Designing a minibinder against a fungal thioredoxin-like protein

This site, on a thioredoxin-like protein from Aspergillaceae, poses a problem of mixed chemistry. Its helices and loops expose aliphatic side chains interspersed with arginines and other polar groups, so a binder must cover the greasy surface without stranding the polar atoms beside it.

The target sequence: MTVHNTQTYHLYSYFRSTCTNRVVIAMHLKGIPVEHTYIDLGKAEHERPEFEVLNPSKSVPVLVIKDSNGNETVLTQSIGILEYLEESLPTLTPLLPPSGDAVQRARVREMVNVITNDIQPINDGRVAKRVRAIRGEA

The starting binder, 92 residues with three helices: DDDEAIDKKANEIFKKVLKFMKDRDDDDDDDDDMAEIIFEAVIAKIIKALKKFAKGSSSDDPSSLELAEAAFRYMIIMVFSEFPFPPDFIFG

Computed backbone of the complex, before any changes:
Amino acid sequence: MTVHNTQTYHLYSYFRSTCTNRVVIAMHLKGIPVEHTYIDLGKAEHERPEFEVLNPSKSVPVLVIKDSNGNETVLTQSIGILEYLEESLPTLTPLLPPSGDAVQRARVREMVNVITNDIQPINDGRVAKRVRAIRGEA
Amino acid sequence: DDDEAIDKKANEIFKKVLKFMKDRDDDDDDDDDMAEIIFEAVIAKIIKALKKFAKGSSSDDPSSLELAEAAFRYMIIMVFSEFPFPPDFIFG
Repeated sequence: MTVHNTQTYHLYSYFRSTCTNRVVIAMHLKGIPVEHTYIDLGKAEHERPEFEVLNPSKSVPVLVIKDSNGNETVLTQSIGILEYLEESLPTLTPLLPPSGDAVQRARVREMVNVITNDIQPINDGRVAKRVRAIRGEA
Repeated sequence: DDDEAIDKKANEIFKKVLKFMKDRDDDDDDDDDMAEIIFEAVIAKIIKALKKFAKGSSSDDPSSLELAEAAFRYMIIMVFSEFPFPPDFIFG
């Protein structure tokens, strides 16, 4: 009996976390339903004992995967979570060429790294400063 | 035309992600308009870089568009995650 992925997904997230947003956008692009619990890092909710039980590293994102038997798997670290989603749900919208195409997969990662570095000046403080200036903030 | 196909597909994906991010934040109209302007500028740069990379690949393989699409999704994830919403980073 091959399971058609009847697993459910719960993401512990914080909107200002870069790592969390990677997983959020990826799951959206792949069309994966996910339940959220928001952890406000500004209020140190990641330091609470109940969250530390879930993730001793006290970081977000935390993806909890529950199967039909009620077993839970807890994944942390955003890039590893992305790789898990790509490998476990291969029929959904891909971020990489099919598995087995090692050269093509390497070329996609190469392209992403080159382009990300090329646009990194847009992501830094100059863009934030320009937007603050437009809004009249001092 | 490969450039036109890249433009069309990239903008389709961009609009899907932009709508998702706006819906997730329970939009304040003024703040979202500013973020949208920044996202459009960033997307234009990503598309330009993607076209440059696609031309430099020297592959005439029809799968070059599929490669570009996957790379664009990966770049969207990596880039948009750096522009957090709501706007403490942008709006102070």

All structures and outcomes here come from computation, and nothing has been measured at the bench. Each mutant is built on the best design so far, the incumbent, and compared with it. Substitutions are always in the binder, and the residues they contact are the target's.

1. D25→R/D33→A/K45→D/P86→I. Neither aspartate has a steady contact, while K45 grazes target I119 and P86 grazes F15. The mutant ranks far higher and becomes the incumbent. R25 and the binder's R24 now pack on target F15, and I86 on I122; A33 and D45 have no steady partner. Added cover over these hydrophobic loop residues may explain the gain.

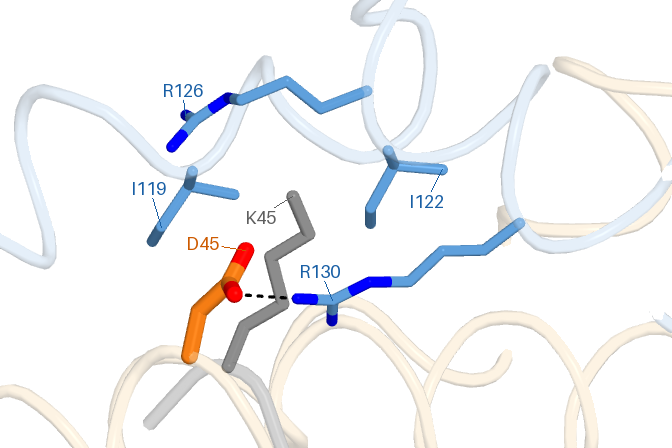
K45→D near target I119, I122, R126 and R130, with the old side chain gray, the new one orange and target residues blue. These views use one predicted model apiece and draw its polar contacts as dashes; only those that persist from model to model count as bonds in the text.

2. I37→V/L67→S/V79→A. L67 rests on target P97, Q104 and V108, V79 brushes I119, and I37 has no steady contact. Binding is predicted to be impaired, so the incumbent stays. S67 keeps only P97, the pose shifts, and binder R24 and R25 leave target F15. All three side chains shrink, so lost packing is plausible, but no single culprit emerges.

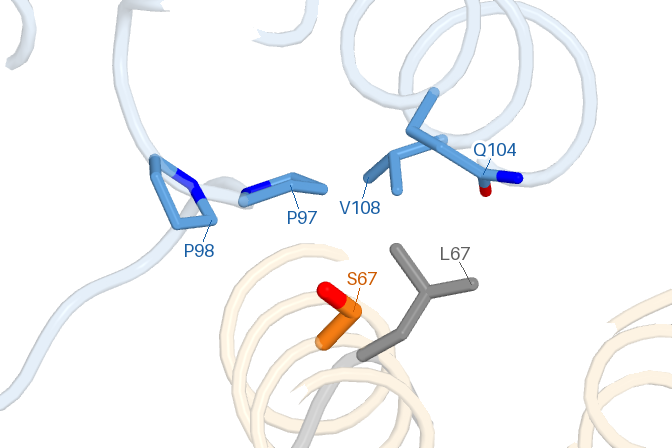
L67→S with target P97, P98, Q104 and V108.

3. I38→E/E66→V/S81→M/F85→H. S81 sits against target T18, N21 and R22, its backbone hydrogen-bonding to N21. I38 packs on V127 and F85 on R16, while E66 is free. This mutant ranks far lower. In a shifted pose, M81 meets C19 and R22 without the hydrogen bond, E38 only skims V131, and H85 loses R16. Methionine may be too long for the serine's niche.

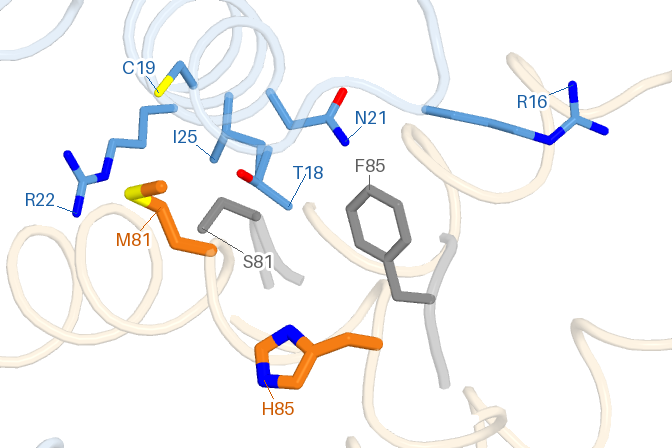
S81→M/F85→H with target R16, T18, C19, N21 and R22.

4. L50→M/L67→G/I76→Y. L50 contacts target M111, L67 covers P97, Q104 and V108, and I76 grazes L29. The changes are expected to reduce affinity sharply. The binder moves, M50 and Y76 find no steady partner, and G67 just brushes P97 and P98. Glycine probably costs both packing and stability in helix 3.

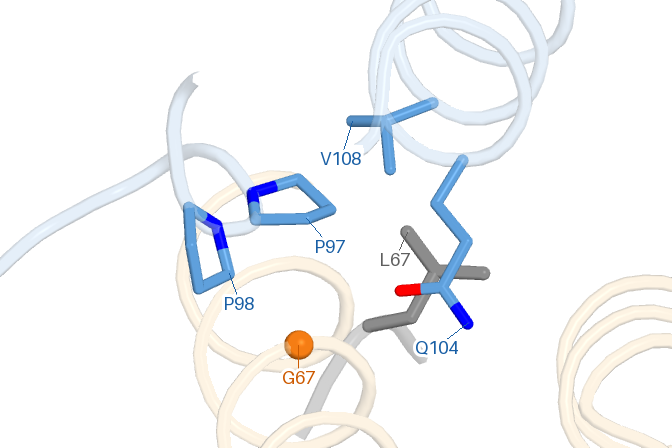
L67→G with target P97, P98, Q104 and V108.

5. V17→L/D45→W/A70→F/I76→Y. V17 packs on target I25 and L29, and A70 on L95 and L96; I76 skims L29 and D45 has no steady contact. The mutant ranks far lower. No reliable pose emerges, so new contacts cannot be read. Every replacement is bulkier, and a ring may not fit where alanine meets the target loop.

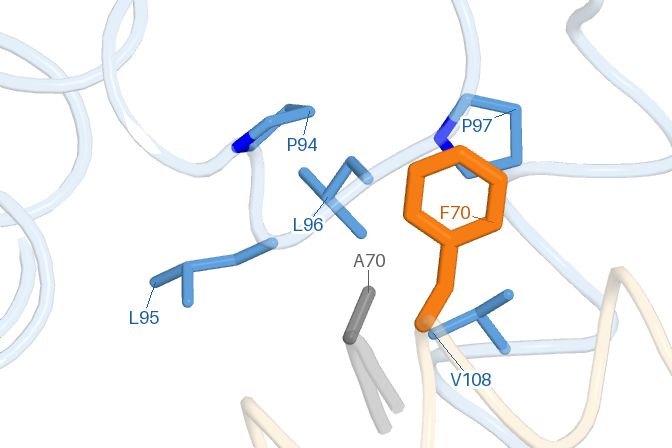
The site of A70→F, with target P94, L95, L96 and V108.

6. F20→M/A44→V/Y74→F/P84→K. F20 lies on target V24 and H28, and Y74 on L96 and V112. P84 packs on F15 and R16, its backbone hydrogen-bonding to R16, while A44 is free. Predicted binding is severely impaired, and the binder cannot be placed confidently. Three interface residues change together, so the cause stays unresolved.

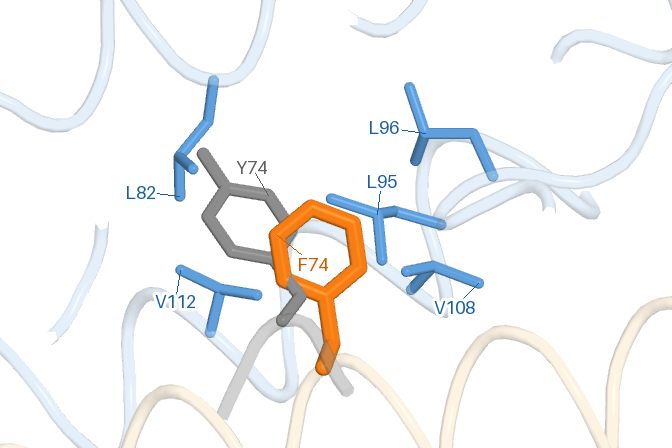
The site of Y74→F, with target L82, L95, L96, V108 and V112.

7. I37→V/A71→G/M75→L. A71 touches target V108, M75 spans M111, V112 and I115, and I37 has no steady partner. The mutant falls far below the incumbent in rank, without a trustworthy pose. Glycine may loosen helix 3, and branched leucine may fit this hydrophobic face less well than methionine.

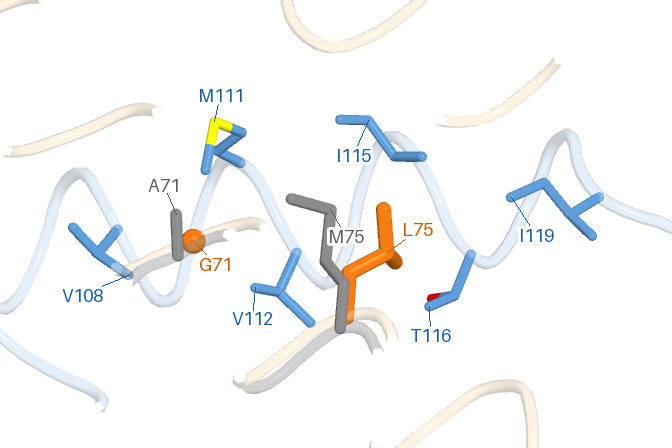
The sites of M75→L/A71→G, with target V108, M111, V112 and I115.

8. K16→D/M34→I/G92→N. K16 packs on target H28 and M34 on R135; terminal G92 has no steady contact. The mutant is predicted to improve binding and takes over as incumbent. D16 hydrogen-bonds to H28, I34 adds V131, and binder F89 settles on I122. A carboxylate is a natural partner for histidine, although the added packing may matter as much.

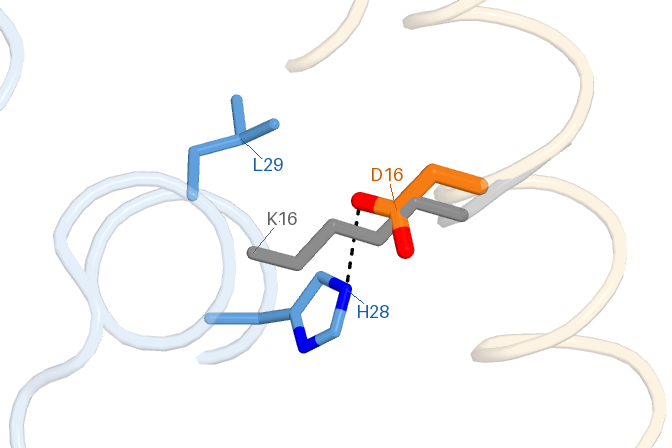
K16→D with target H28 and L29.

9. M21→I/I38→Q/M78→S. M21 contacts target N21 and I25, I38 contacts P121 and V127, and M78 lies along R22. Expected affinity is reduced. The pose shifts and the replacements make only glancing contacts: I21 with I25, Q38 with R130, and S78 with V112 and T116. Shorter or more polar side chains probably leave these surfaces poorly covered.

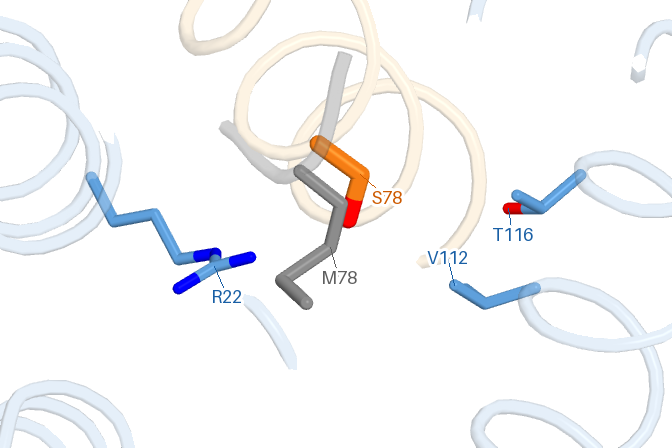
M78→S with target R22, V112 and T116.

10. L50→Y/L67→F/R73→E/F80→A. R73 packs on target L29, T93 and L95 and hydrogen-bonds to the P94 backbone. L50 touches M111, L67 touches P97 and V108, and F80 grazes I25. The mutant ranks lower. Y50 loses M111, F67 trades V108 for Q104, and E73 scarcely reaches its neighbours. Glutamate cannot donate to a backbone carbonyl, which likely contributes.

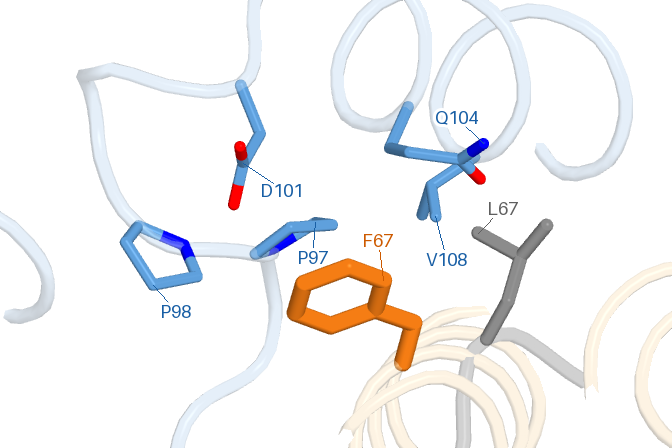
L67→F with target P97, Q104 and V108.

11. I13→L/R73→I/M78→F/F89→M. I13 skims target L29, R73 holds the T93–L95 loop and L29, M78 packs on R22, and F89 on I122. This combination is predicted to impair binding. F78 adds I79 and M89 keeps I122, but I73 retains only L95, and binder A70 loses L95. As with glutamate, the missing arginine reach and hydrogen bond are reasonable suspects.

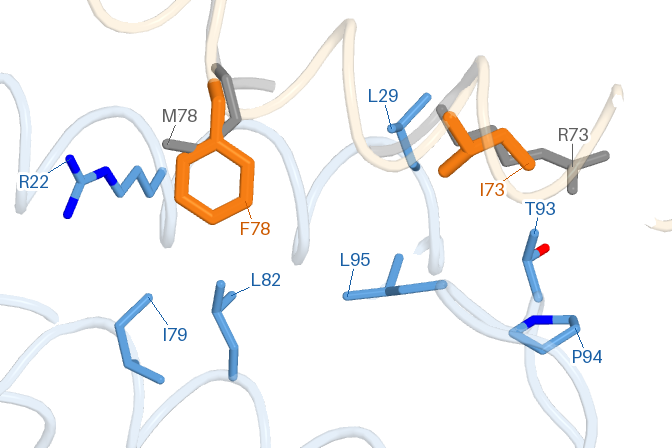
R73→I/M78→F with target R22, L29, I79, T93, P94 and L95.

12. F20→A/A41→N/M78→L/F91→W. F20 covers target V24 and H28, M78 meets R22, F91 packs on V131 and R135, and A41 brushes V127. A large reduction in affinity is expected. The binder shifts: A20 loses V24, L78 leaves R22, and W91 has no steady contact, though N41 packs on V127. The loss of several separate hydrophobic contacts probably outweighs that addition.

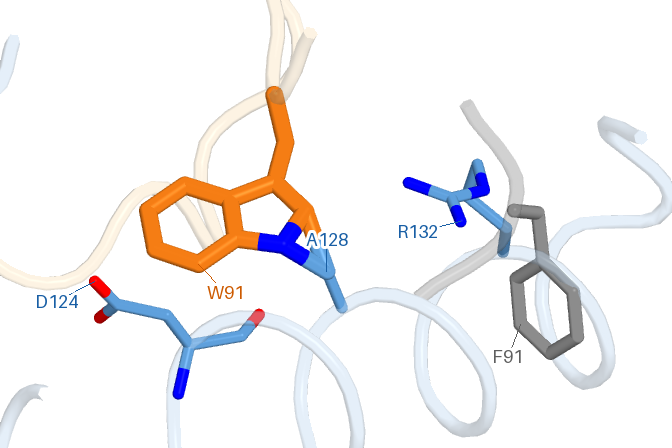
F91→W with target D124, A128 and R132, the old binder overlaid on the new pose.

13. I37→Q/E40→L/V42→T/F80→Y. In this incumbent, I37 packs on target R130 and I134, E40 forms a salt bridge with R130, V42 contacts I119 and P121, and F80 skims I25. The mutant ranks far lower. Y80 packs on I25, but the pose shifts and all three helix 2 replacements lose their partners. Swapping polar and nonpolar character here apparently mismatches the opposing surface.

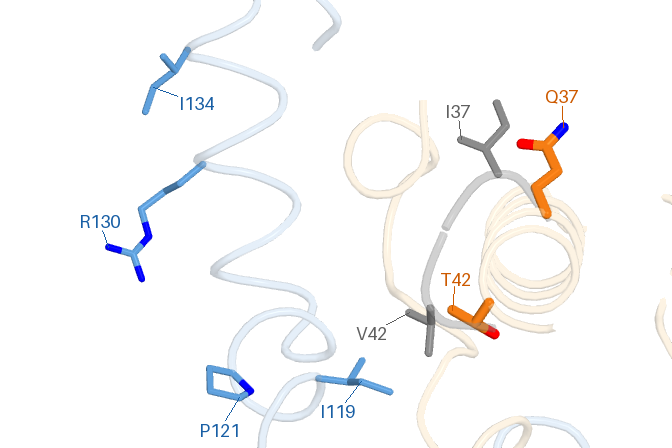
V42→T/I37→Q with target I119, P121, R130 and I134.

14. D30→E/L67→S/M75→W/F83→Y. L67 packs on target P97 and V108, and M75 on V112 and I115; D30 and F83 have no steady contacts. Expected to enhance affinity, this mutant becomes the incumbent. W75 packs on V108, M111 and I115 and hydrogen-bonds to the V108 backbone, while S67 keeps P97 and Y83 brushes N21. The indole, offering both a broad face and a donor, is the likeliest contributor. L67→S, also in mutant 2, is evidently tolerable in this company.

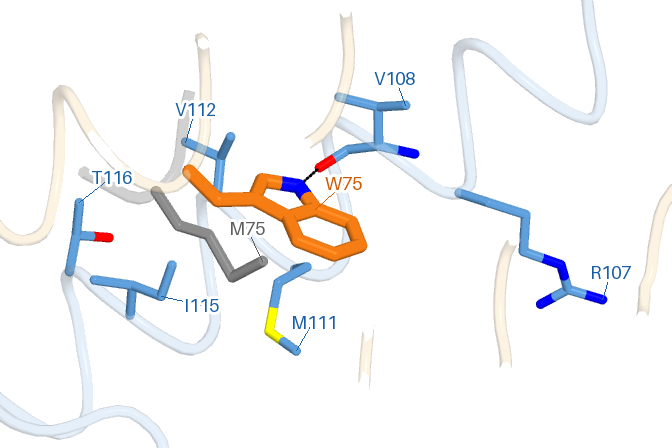
M75→W with target V108, M111, V112 and I115.

15. D1→S/F80→M/I90→L. D1 is free, F80 grazes target I25, and I90 packs on A128. The mutant ranks higher and is carried forward. M80 and L90 keep the same partners, and binder R73 loses L95, so the contacts do not explain the gain.

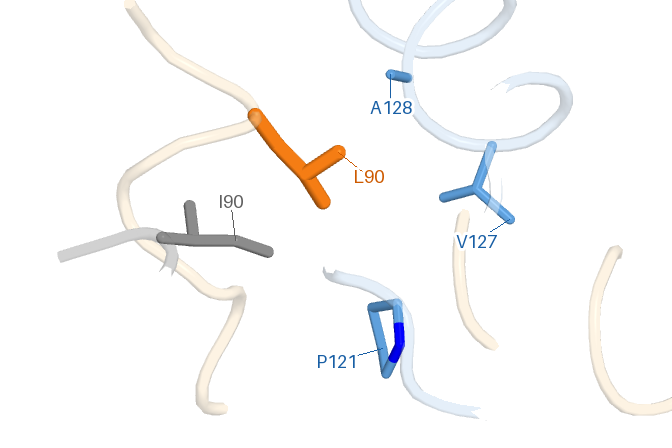
I90→L with target P121, V127 and A128, the old binder overlaid on the new pose.

16. V79→M/S81→T/P87→F. V79 packs on target I115 and P87 on I122, while S81 nestles against T18, N21 and R22. Predicted binding is impaired. M79 keeps I115, but F87 loses I122, T81 moves its backbone hydrogen bond from N21 to T18, and binder R24 loses its own bond to N21. Even an extra methyl at 81 may disturb this polar cluster, though the proline's removal could also be responsible.

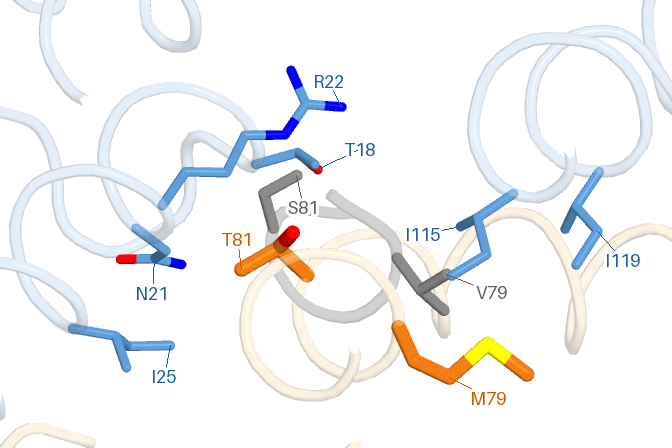
S81→T/V79→M with target T18, N21, R22 and I115.

17. I77→R/P87→D/F89→W/F91→V. I77 is surrounded by target R22, I25, A26, L29 and L95. P87 and F89 pack on I122, and F91 skims V131 and R135. The mutant ranks far lower, and its placement is uncertain. Arginine in a largely hydrophobic pocket, next to target R22, is a plausible cause, though the tail changes substantially too.

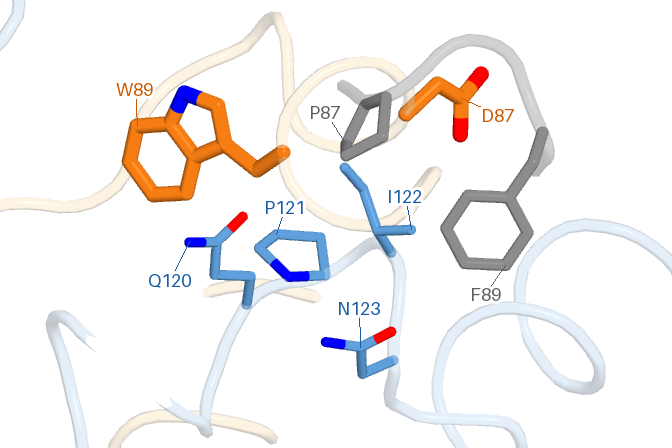
F89→W/P87→D with target P121, I122 and N123, the mutant overlaid on the incumbent's pose.

18. Y74→F/I77→E/F85→K. Y74 packs on target L82, L95, L96, V108 and V112 and hydrogen-bonds to E83. I77 fills its pocket, and F85 lies on R16. The substitutions are expected to reduce affinity greatly. F74 loses E83 and L82, E77 keeps only R22 and I25, and K85 barely reaches R16. Neither charge seems to suit position 77, although neither is tested alone.

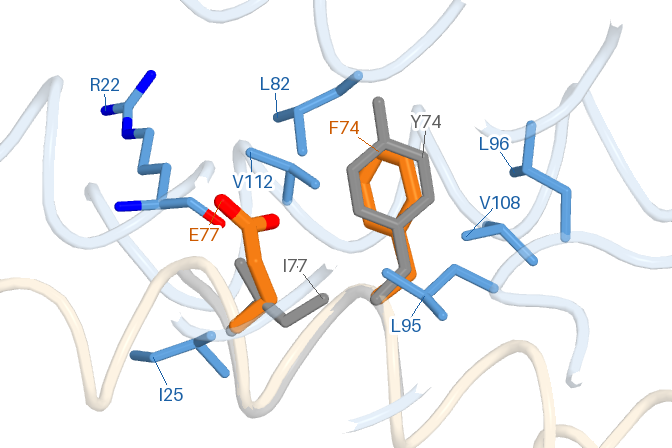
Y74→F/I77→E with target R22, I25, L82, L95, L96 and V112.

The best design is mutant 15, which also carries the substitutions of mutants 1, 8 and 14. It ranks far higher than the start and has a confidently predicted interface.

Its sequence: SDDEAIDKKANEIFKDVLKFMKDRRDDDDEDDAIAEIIFEAVIADIIKALKKFAKGSSSDDPSSLESAEAAFRYWIIMVMSEYPFIPDFLFN

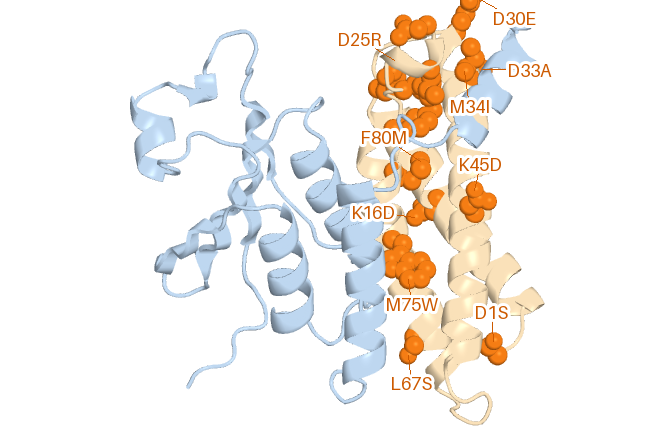
The final complex, with the target pale blue, the binder pale orange and side chains that differ from the start as orange spheres.

Because substitutions always come in groups, preferences at single positions remain inferences. The predictions favor an interface carried by binder helix 3: an aliphatic residue at 77 between target I25, A26, L29 and L95, tyrosine at 74 reaching E83, tryptophan at 75 against V108, M111 and I115, and methionine at 78 along R22. Arginine at 73 supplies a donor for the target's P94 backbone, while alanines at 70 and 71 and serine at 81 suit the close approaches.

Around this core, the predictions favor aspartate at 16 beside target H28, phenylalanine at 20 over V24, a hydrophobic residue at 38, and nonpolar tail residues at 85, 87 and 89 against R16 and I122. They argue against charge at 77, glycine in helix 3, extra bulk at 70 or 81, and polar replacements on the hydrophobic face of helix 2.